# Mutating a nanobody against a mycobacterial DUF732 protein

The target was a DUF732 domain-containing protein from Mycobacterium.

Target sequence: MANVEEHTQGFLVEWYGPQAPTNSIGDVVDRLNNSAASASTDGKQVRLLTAMGVPADDYAFGVFAAESAALVAQVCQDAGDPAQRISSAVGWMRSRDC

Starting nanobody, numbered sequentially rather than by an antibody scheme: QVQLVESGGGLVQPGGSLRLSCAASGFSISTYKMNWYRQVPGQGLEWVTSISSDGEITYADSVKGRFTVSRDNPKSTVSLQMNSLKPEDTGVYYCMAWDESRSGTAHWGQGTQVTVSS

Modelled complex:
Amino acid sequence: MANVEEHTQGFLVEWYGPQAPTNSIGDVVDRLNNSAASASTDGKQVRLLTAMGVPADDYAFGVFAAESAALVAQVCQDAGDPAQRISSAVGWMRSRDC
Amino acid sequence: QVQLVESGGGLVQPGGSLRLSCAASGFSISTYKMNWYRQVPGQGLEWVTSISSDGEITYADSVKGRFTVSRDNPKSTVSLQMNSLKPEDTGVYYCMAWDESRSGTAHWGQGTQVTVSS
């Protein structure tokens, strides 16, 4: 059977410091979902899987399934929350049956 | 034939300075947010700075006070002045243009190497 998640990888997105959207992570998630949906409508493979703020550490993160780190960077820019770091991630969700 | 080309990278000692340039051809940058990213091979892509089409500038905390971004729309160029360079600034620096009027439209350059080492 062919690949079920063709051309996507996992990416960790991070925000650090006093400007990190820790308490406002819900608003960031909404903007990221809207931007990812717009990019997906244009045929680009990108989807936010989860996000979390850690207020005590001035830290927040998100996890994307996407075609590339560049696309994740673009989605975050479009949302108004540029990712401070984007790293390839391992150990992602099992794809649906091949 | 849209293109972004970075230049000005090189080897510099800690505490030194470099000025990077990003030249656009095949499109006008006047409606684009212009961005600098950097990447050490084998590590994540790191945002450095952005300058919007109306001139609003933001910097990563790690470079504030040391780096200055500017744009020259008539010449279709963006510059990054990097002062007080540290070994941690080593990496390939990429210019990225993002069209503020369209989601998902971006242009990336090929990158220029900056190495900060004694």

All structures and changes in binding described here were predicted by computer, and none was measured experimentally.

## 1. M96N/A106N

Predicted affinity fell sharply with the CDR3 mutations M96N/A106N. In the starting nanobody, which served as the parent, M96 rested against target Q77 and A106 against target Q74, both helical residues. With the asparagines, the binder could not be placed reliably. Nonpolar contact with the glutamine side chains may have been lost, but the blame cannot be divided between the mutations.

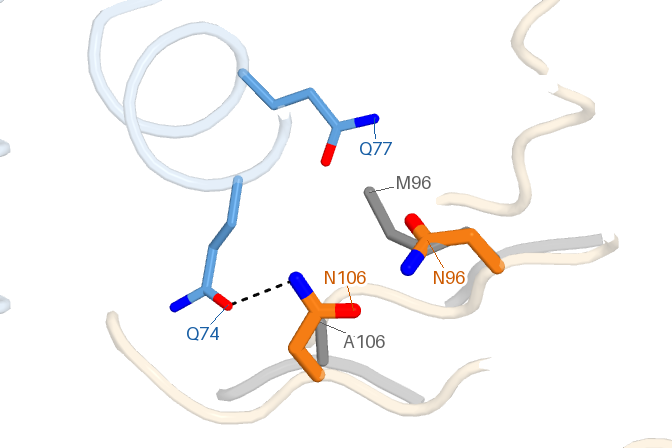
M96N/A106N beside target Q74 and Q77, with old side chains in gray, new ones in orange and target residues in blue. These views use one predicted model apiece and draw its polar contacts as dashes; the text follows the consensus of the predictions, so the two can differ.

## 2. S103N/G104Y

S103N/G104Y made the modelled interaction much weaker. In the parent's CDR3, S103 hydrogen-bonded to target D78, and the G104 backbone to target K44. Both bonds disappeared: N103 had no lasting contact, while Y104 lay against target A39, Q74 and D78. New aromatic packing evidently did not make up for what the loop lost.

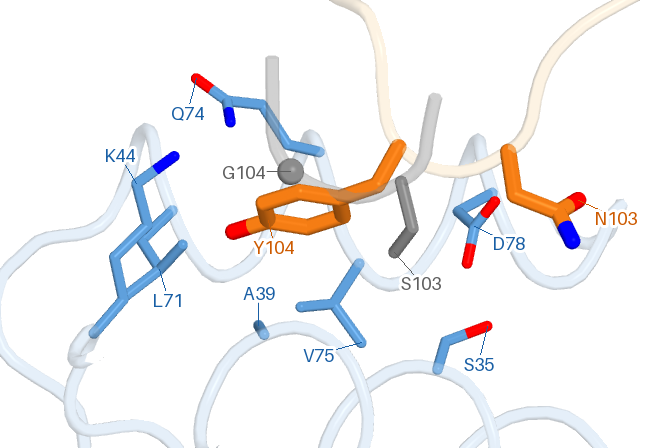
S103N/G104Y among target residues including A39, K44, Q74 and D78.

## 3. N35D/G104D

The predicted effect of N35D/G104D was negative. Binder position 35, in CDR1, kept its hydrogen bond to target Q77, and position 104 its backbone bond to target K44. Binder W98 gained packing against target Q74, while framework Y37 lost its contact with target A73. These shifts do not clearly explain the decline, though added negative charge may be unwelcome on a surface bearing D42 and D78.

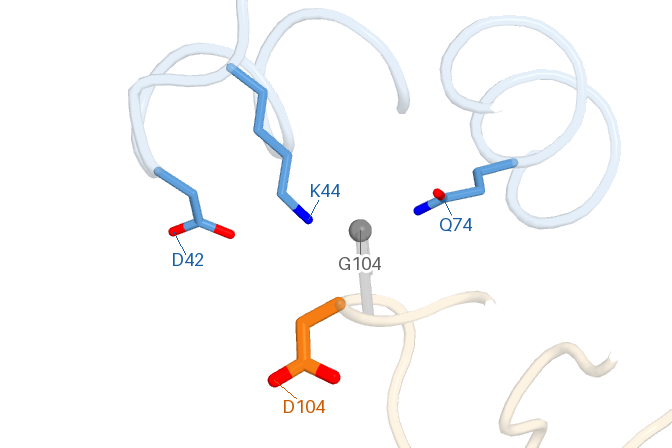
G104D with target D42, K44 and Q74.

## 4. M96S/G104T

With M96S/G104T, predicted affinity dropped steeply. The short S96 did not reproduce methionine's packing against target Q77, and T104 lost the backbone bond to target K44, although binder W98 picked up contact with target Q74. Glycine can adopt backbone angles that are difficult for a branched threonine, so loop shape may have contributed.

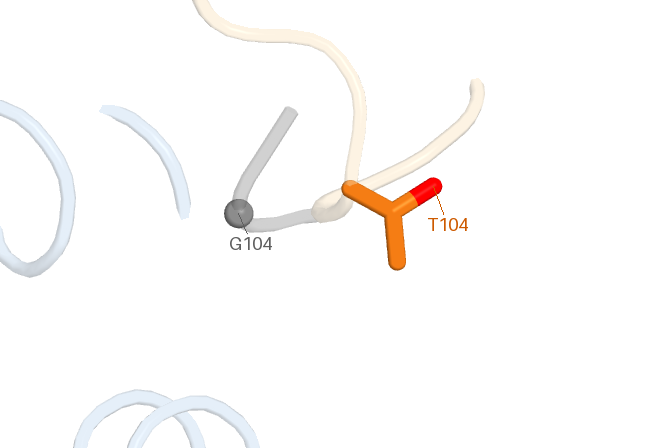
G104T with the parent laid onto the new pose, and no target residue near enough to draw.

## 5. T58K/S103E

The modelled interaction weakened with T58K/S103E. Binder position 58, in CDR2, made no consistent contact as either residue. Glutamate at 103 gave up serine's hydrogen bond to target D78, as one would expect when a donor hydroxyl becomes a carboxylate. That loss is the likelier cause, although T58K was not tested separately.

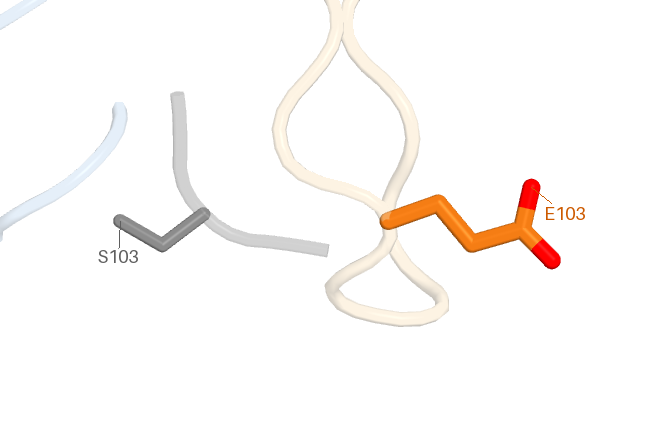
S103E with the parent superimposed on the new pose, and no target residue within drawing range.

## 6. S50L/A106E

S50L/A106E had a strongly negative predicted effect. In the parent, S50 of CDR2 only grazed target Q77, while A106 sat against target Q74. The variant had no dependable binding arrangement, so its contacts could not be read. A long, charged glutamate may fit poorly where a methyl group met the helix, and the larger leucine could also have interfered.

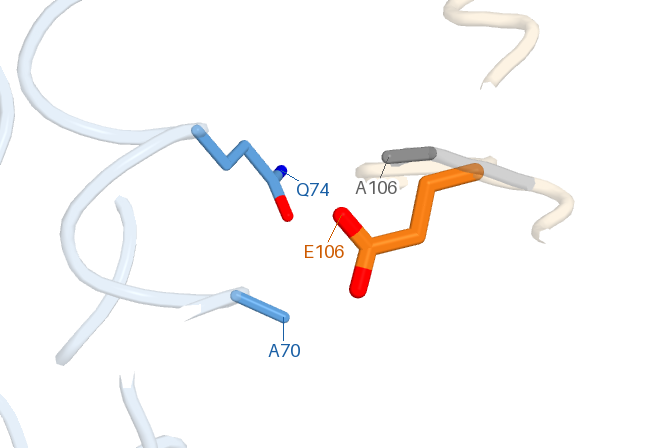
A106E next to target A70 and Q74.

## 7. N35Y/W98H

Predicted affinity was far lower for N35Y/W98H. The parent's N35 hydrogen-bonded to target Q77, and its W98 packed against target D78, but the variant's placement was uncertain. Histidine offers less packing surface than tryptophan, and tyrosine needs more room than asparagine; either could have mattered.

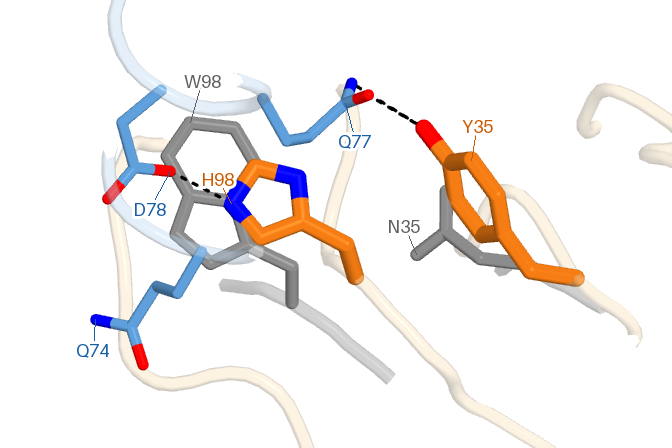
N35Y/W98H with target Q74, Q77 and D78.

## 8. G104T/A106L

G104T/A106L greatly weakened the modelled interaction. It enlarged both the glycine whose backbone bonded to target K44 and the alanine touching target Q74, and no trustworthy complex emerged. One reading is that this stretch of CDR3 needs small residues to approach the target closely.

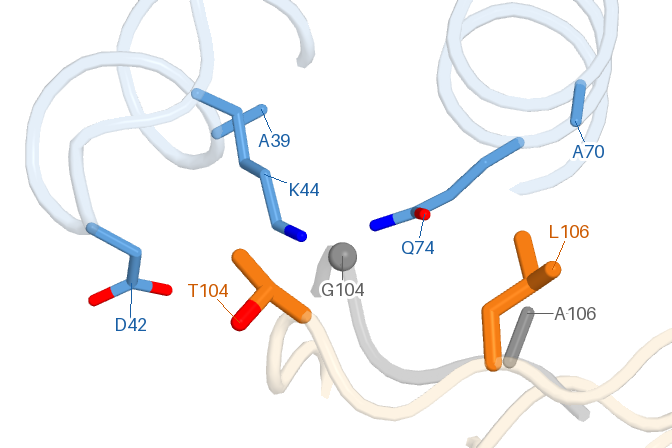
G104T/A106L with target A39, D42, K44, A70 and Q74.

## 9. W98Y/S103E

Predicted affinity was essentially unchanged by W98Y/S103E, and the parent was retained. Y98 preserved the packing against target D78 and added a hydrogen bond to it, while E103 again lost serine's bond to that residue. Since the other variant containing S103E had declined, tyrosine may have offset a cost here, though T58K clouds the comparison.

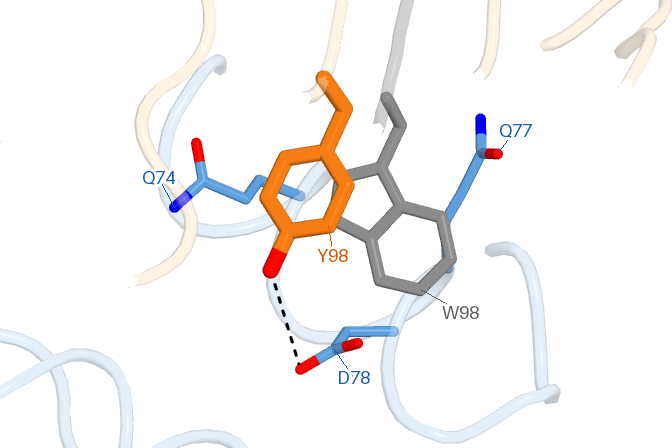
W98Y beside target Q74, Q77 and D78.

## 10. N35L/T105R

Predicted affinity rose with N35L/T105R, and this variant became the parent. L35 traded asparagine's hydrogen bond to target Q77 for a glancing contact. R105 just reached target Q74, where threonine had made no persistent contact. Elsewhere, binder W98 gained a hydrogen bond to target D78. The benefit may therefore have been indirect, through a better-seated CDR3, and neither mutation can be credited alone.

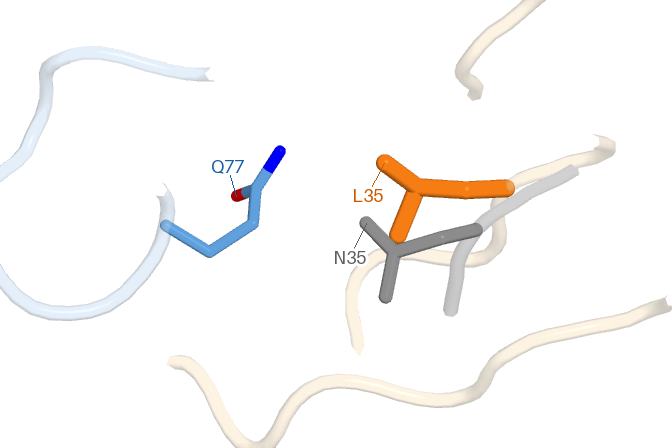
N35L next to target Q77.

## 11. K33G/A106M

On the new parent, K33G/A106M produced a large fall in predicted affinity. K33 in CDR1 had only brushed target Q77, whereas A106 had packed against target Q74. The variant could not be positioned with confidence. Methionine thus joined asparagine, glutamate and leucine as larger residues at 106 that accompanied steep losses. Their differing chemistry suggests a size limit, although each came with a second mutation.

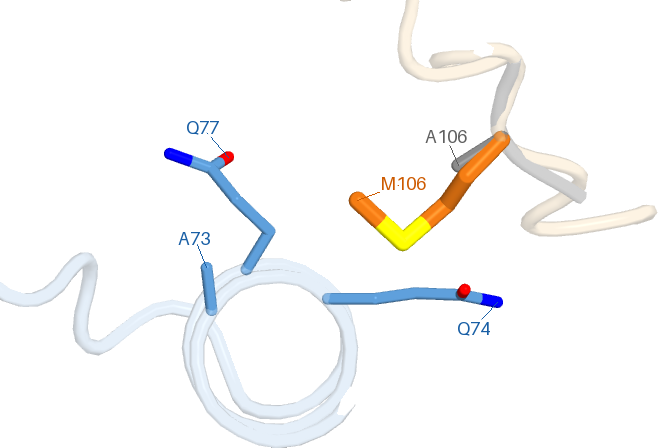
A106M laid onto the parent's pose, with target A73, Q74 and Q77.

## 12. S103G/A106S

The modelled interaction grew stronger with S103G/A106S, and both mutations were carried forward. S106 kept alanine's packing against target Q74 and added hydrogen bonding to it through both backbone and side chain. Serine plausibly suits this site because it offers the glutamine amide a hydroxyl with little extra bulk.

Binder position 103 had only marginal contact with target D78 by now, and glycine left that unchanged, though it may have helped the loop bend. The gain came despite framework Y37 and L45 losing their packing against target A73 and A69, respectively.

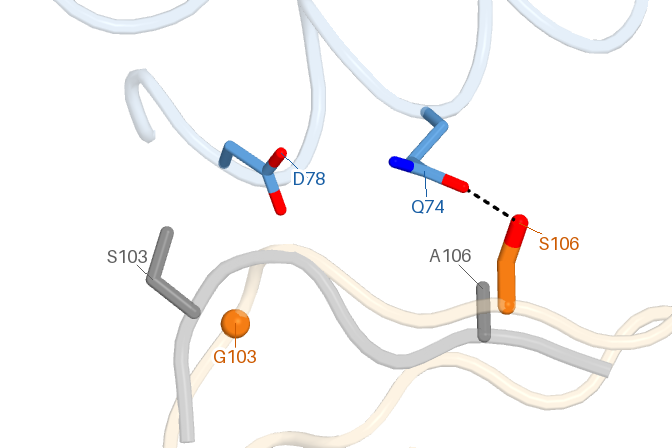
S103G/A106S with target Q74 and D78.

## 13. G104T/S106L

The predicted effect of G104T/S106L was strongly negative. In this parent, the G104 backbone hydrogen-bonded to target Q74 and D78, and S106 both bonded to and packed against Q74. No reliable arrangement was found for the variant. Leucine lacks serine's hydroxyl, and either larger side chain could have pushed the loop's backbone away from the helix.

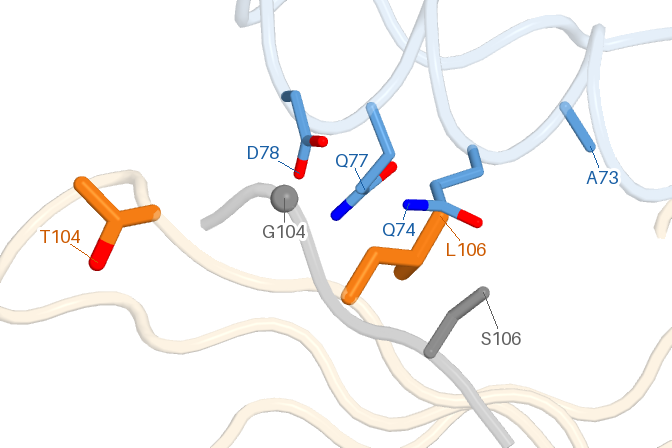
G104T/S106L with target A73, Q74, Q77 and D78.

## 14. G103K/G104T

G103K/G104T lowered predicted affinity severely. The parent's G103 had scarcely met target D78, while G104 supplied backbone bonds to target Q74 and D78. The variant's binding geometry was unresolved, even with S106 intact. Every replacement of G104 so far had accompanied a decline, which casts suspicion on the threonine without clearing the lysine.

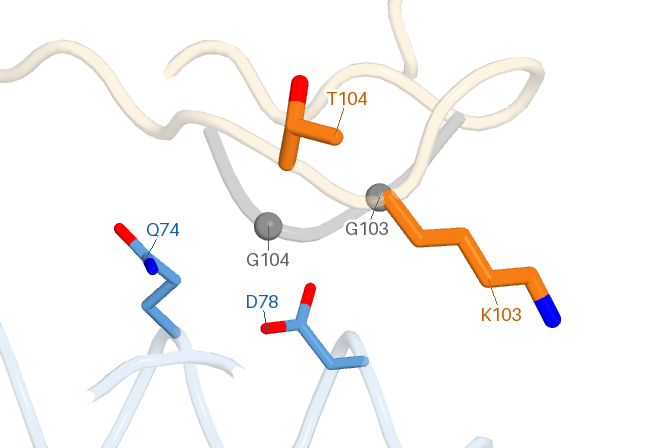
G103K/G104T superimposed on the parent's pose, with target Q74 and D78.

## 15. E56D/S106A

With E56D/S106A, the modelled interaction became weaker. Binder position 56, in CDR2, had no stable contact before or after. A106 still packed against target Q74 but lost serine's hydrogen bonds, and new packing between binder K33 and target Q77 did not compensate. Because E56D was conservative and made no contact, this reversal supports a contribution from serine at 106, without strictly isolating it.

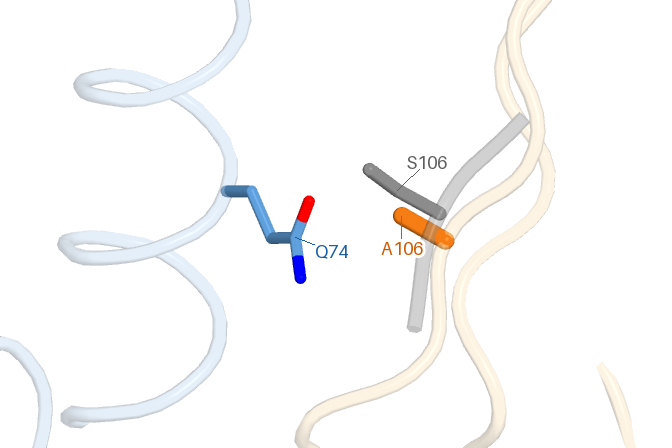
S106A beside target Q74.

## 16. W98K/G104R

Predicted affinity fell a long way with W98K/G104R. The parent's W98 lay against target Q77 and D78 and hydrogen-bonded to D78, while the G104 backbone bonded to Q74 and D78. The variant yielded no credible placement. Positive charges might look attractive near an aspartate, but they apparently could not stand in for a broad ring and a close-fitting glycine.

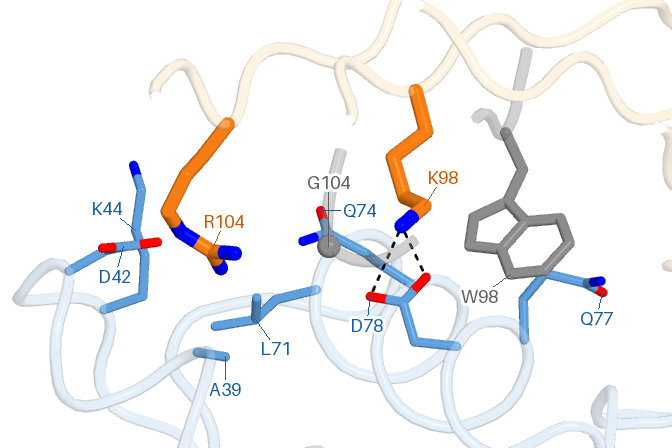
W98K/G104R among target residues including D42, K44, Q74, Q77 and D78.

## The final design and what the predictions favor

The best design was variant 12, carrying N35L/S103G/T105R/A106S, with a predicted affinity far above that of the starting nanobody.

Final sequence: QVQLVESGGGLVQPGGSLRLSCAASGFSISTYKMLWYRQVPGQGLEWVTSISSDGEITYADSVKGRFTVSRDNPKSTVSLQMNSLKPEDTGVYYCMAWDESRGGRSHWGQGTQVTVSS

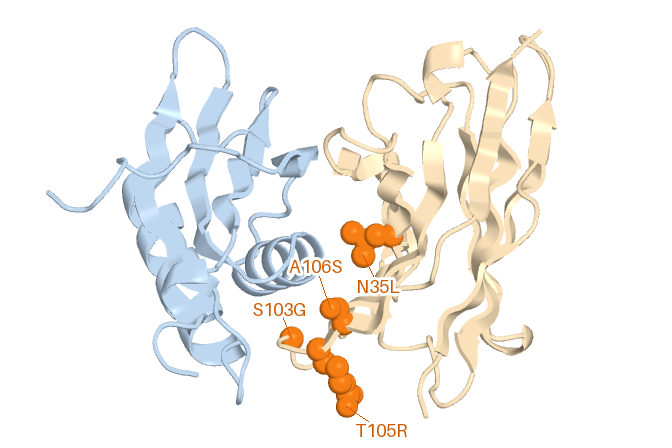
The whole final complex, with the target in pale blue, the binder in pale orange and side chains that differ from the start as orange spheres.

The final interface was modelled with confidence. Along the target's strand, framework L45 and W47 formed backbone-to-backbone hydrogen bonds with I86 and Q84, respectively, and W47 also packed against Q84. On the helical surface, binder W108 covered target A70 and A73. These binder positions were never mutated, so their side-chain preferences remain untested.

Around target Q74, Q77 and D78, the predictions favor a CDR3 that lies close to the helix. That means a large aromatic able to hydrogen-bond at 98 (tryptophan, or possibly tyrosine), glycine at 104 for backbone bonding, and a small residue at 106, with serine preferred to alanine. L35, G103 and R105 belonged to improving pairs, but their individual value is unknown.

The predictions argue against replacing G104, placing bulky residues at 106, or exchanging W98 for histidine or lysine. Small polar replacements for M96 also accompanied large losses. Since every variant carried two mutations, these preferences are inferences from the overall pattern.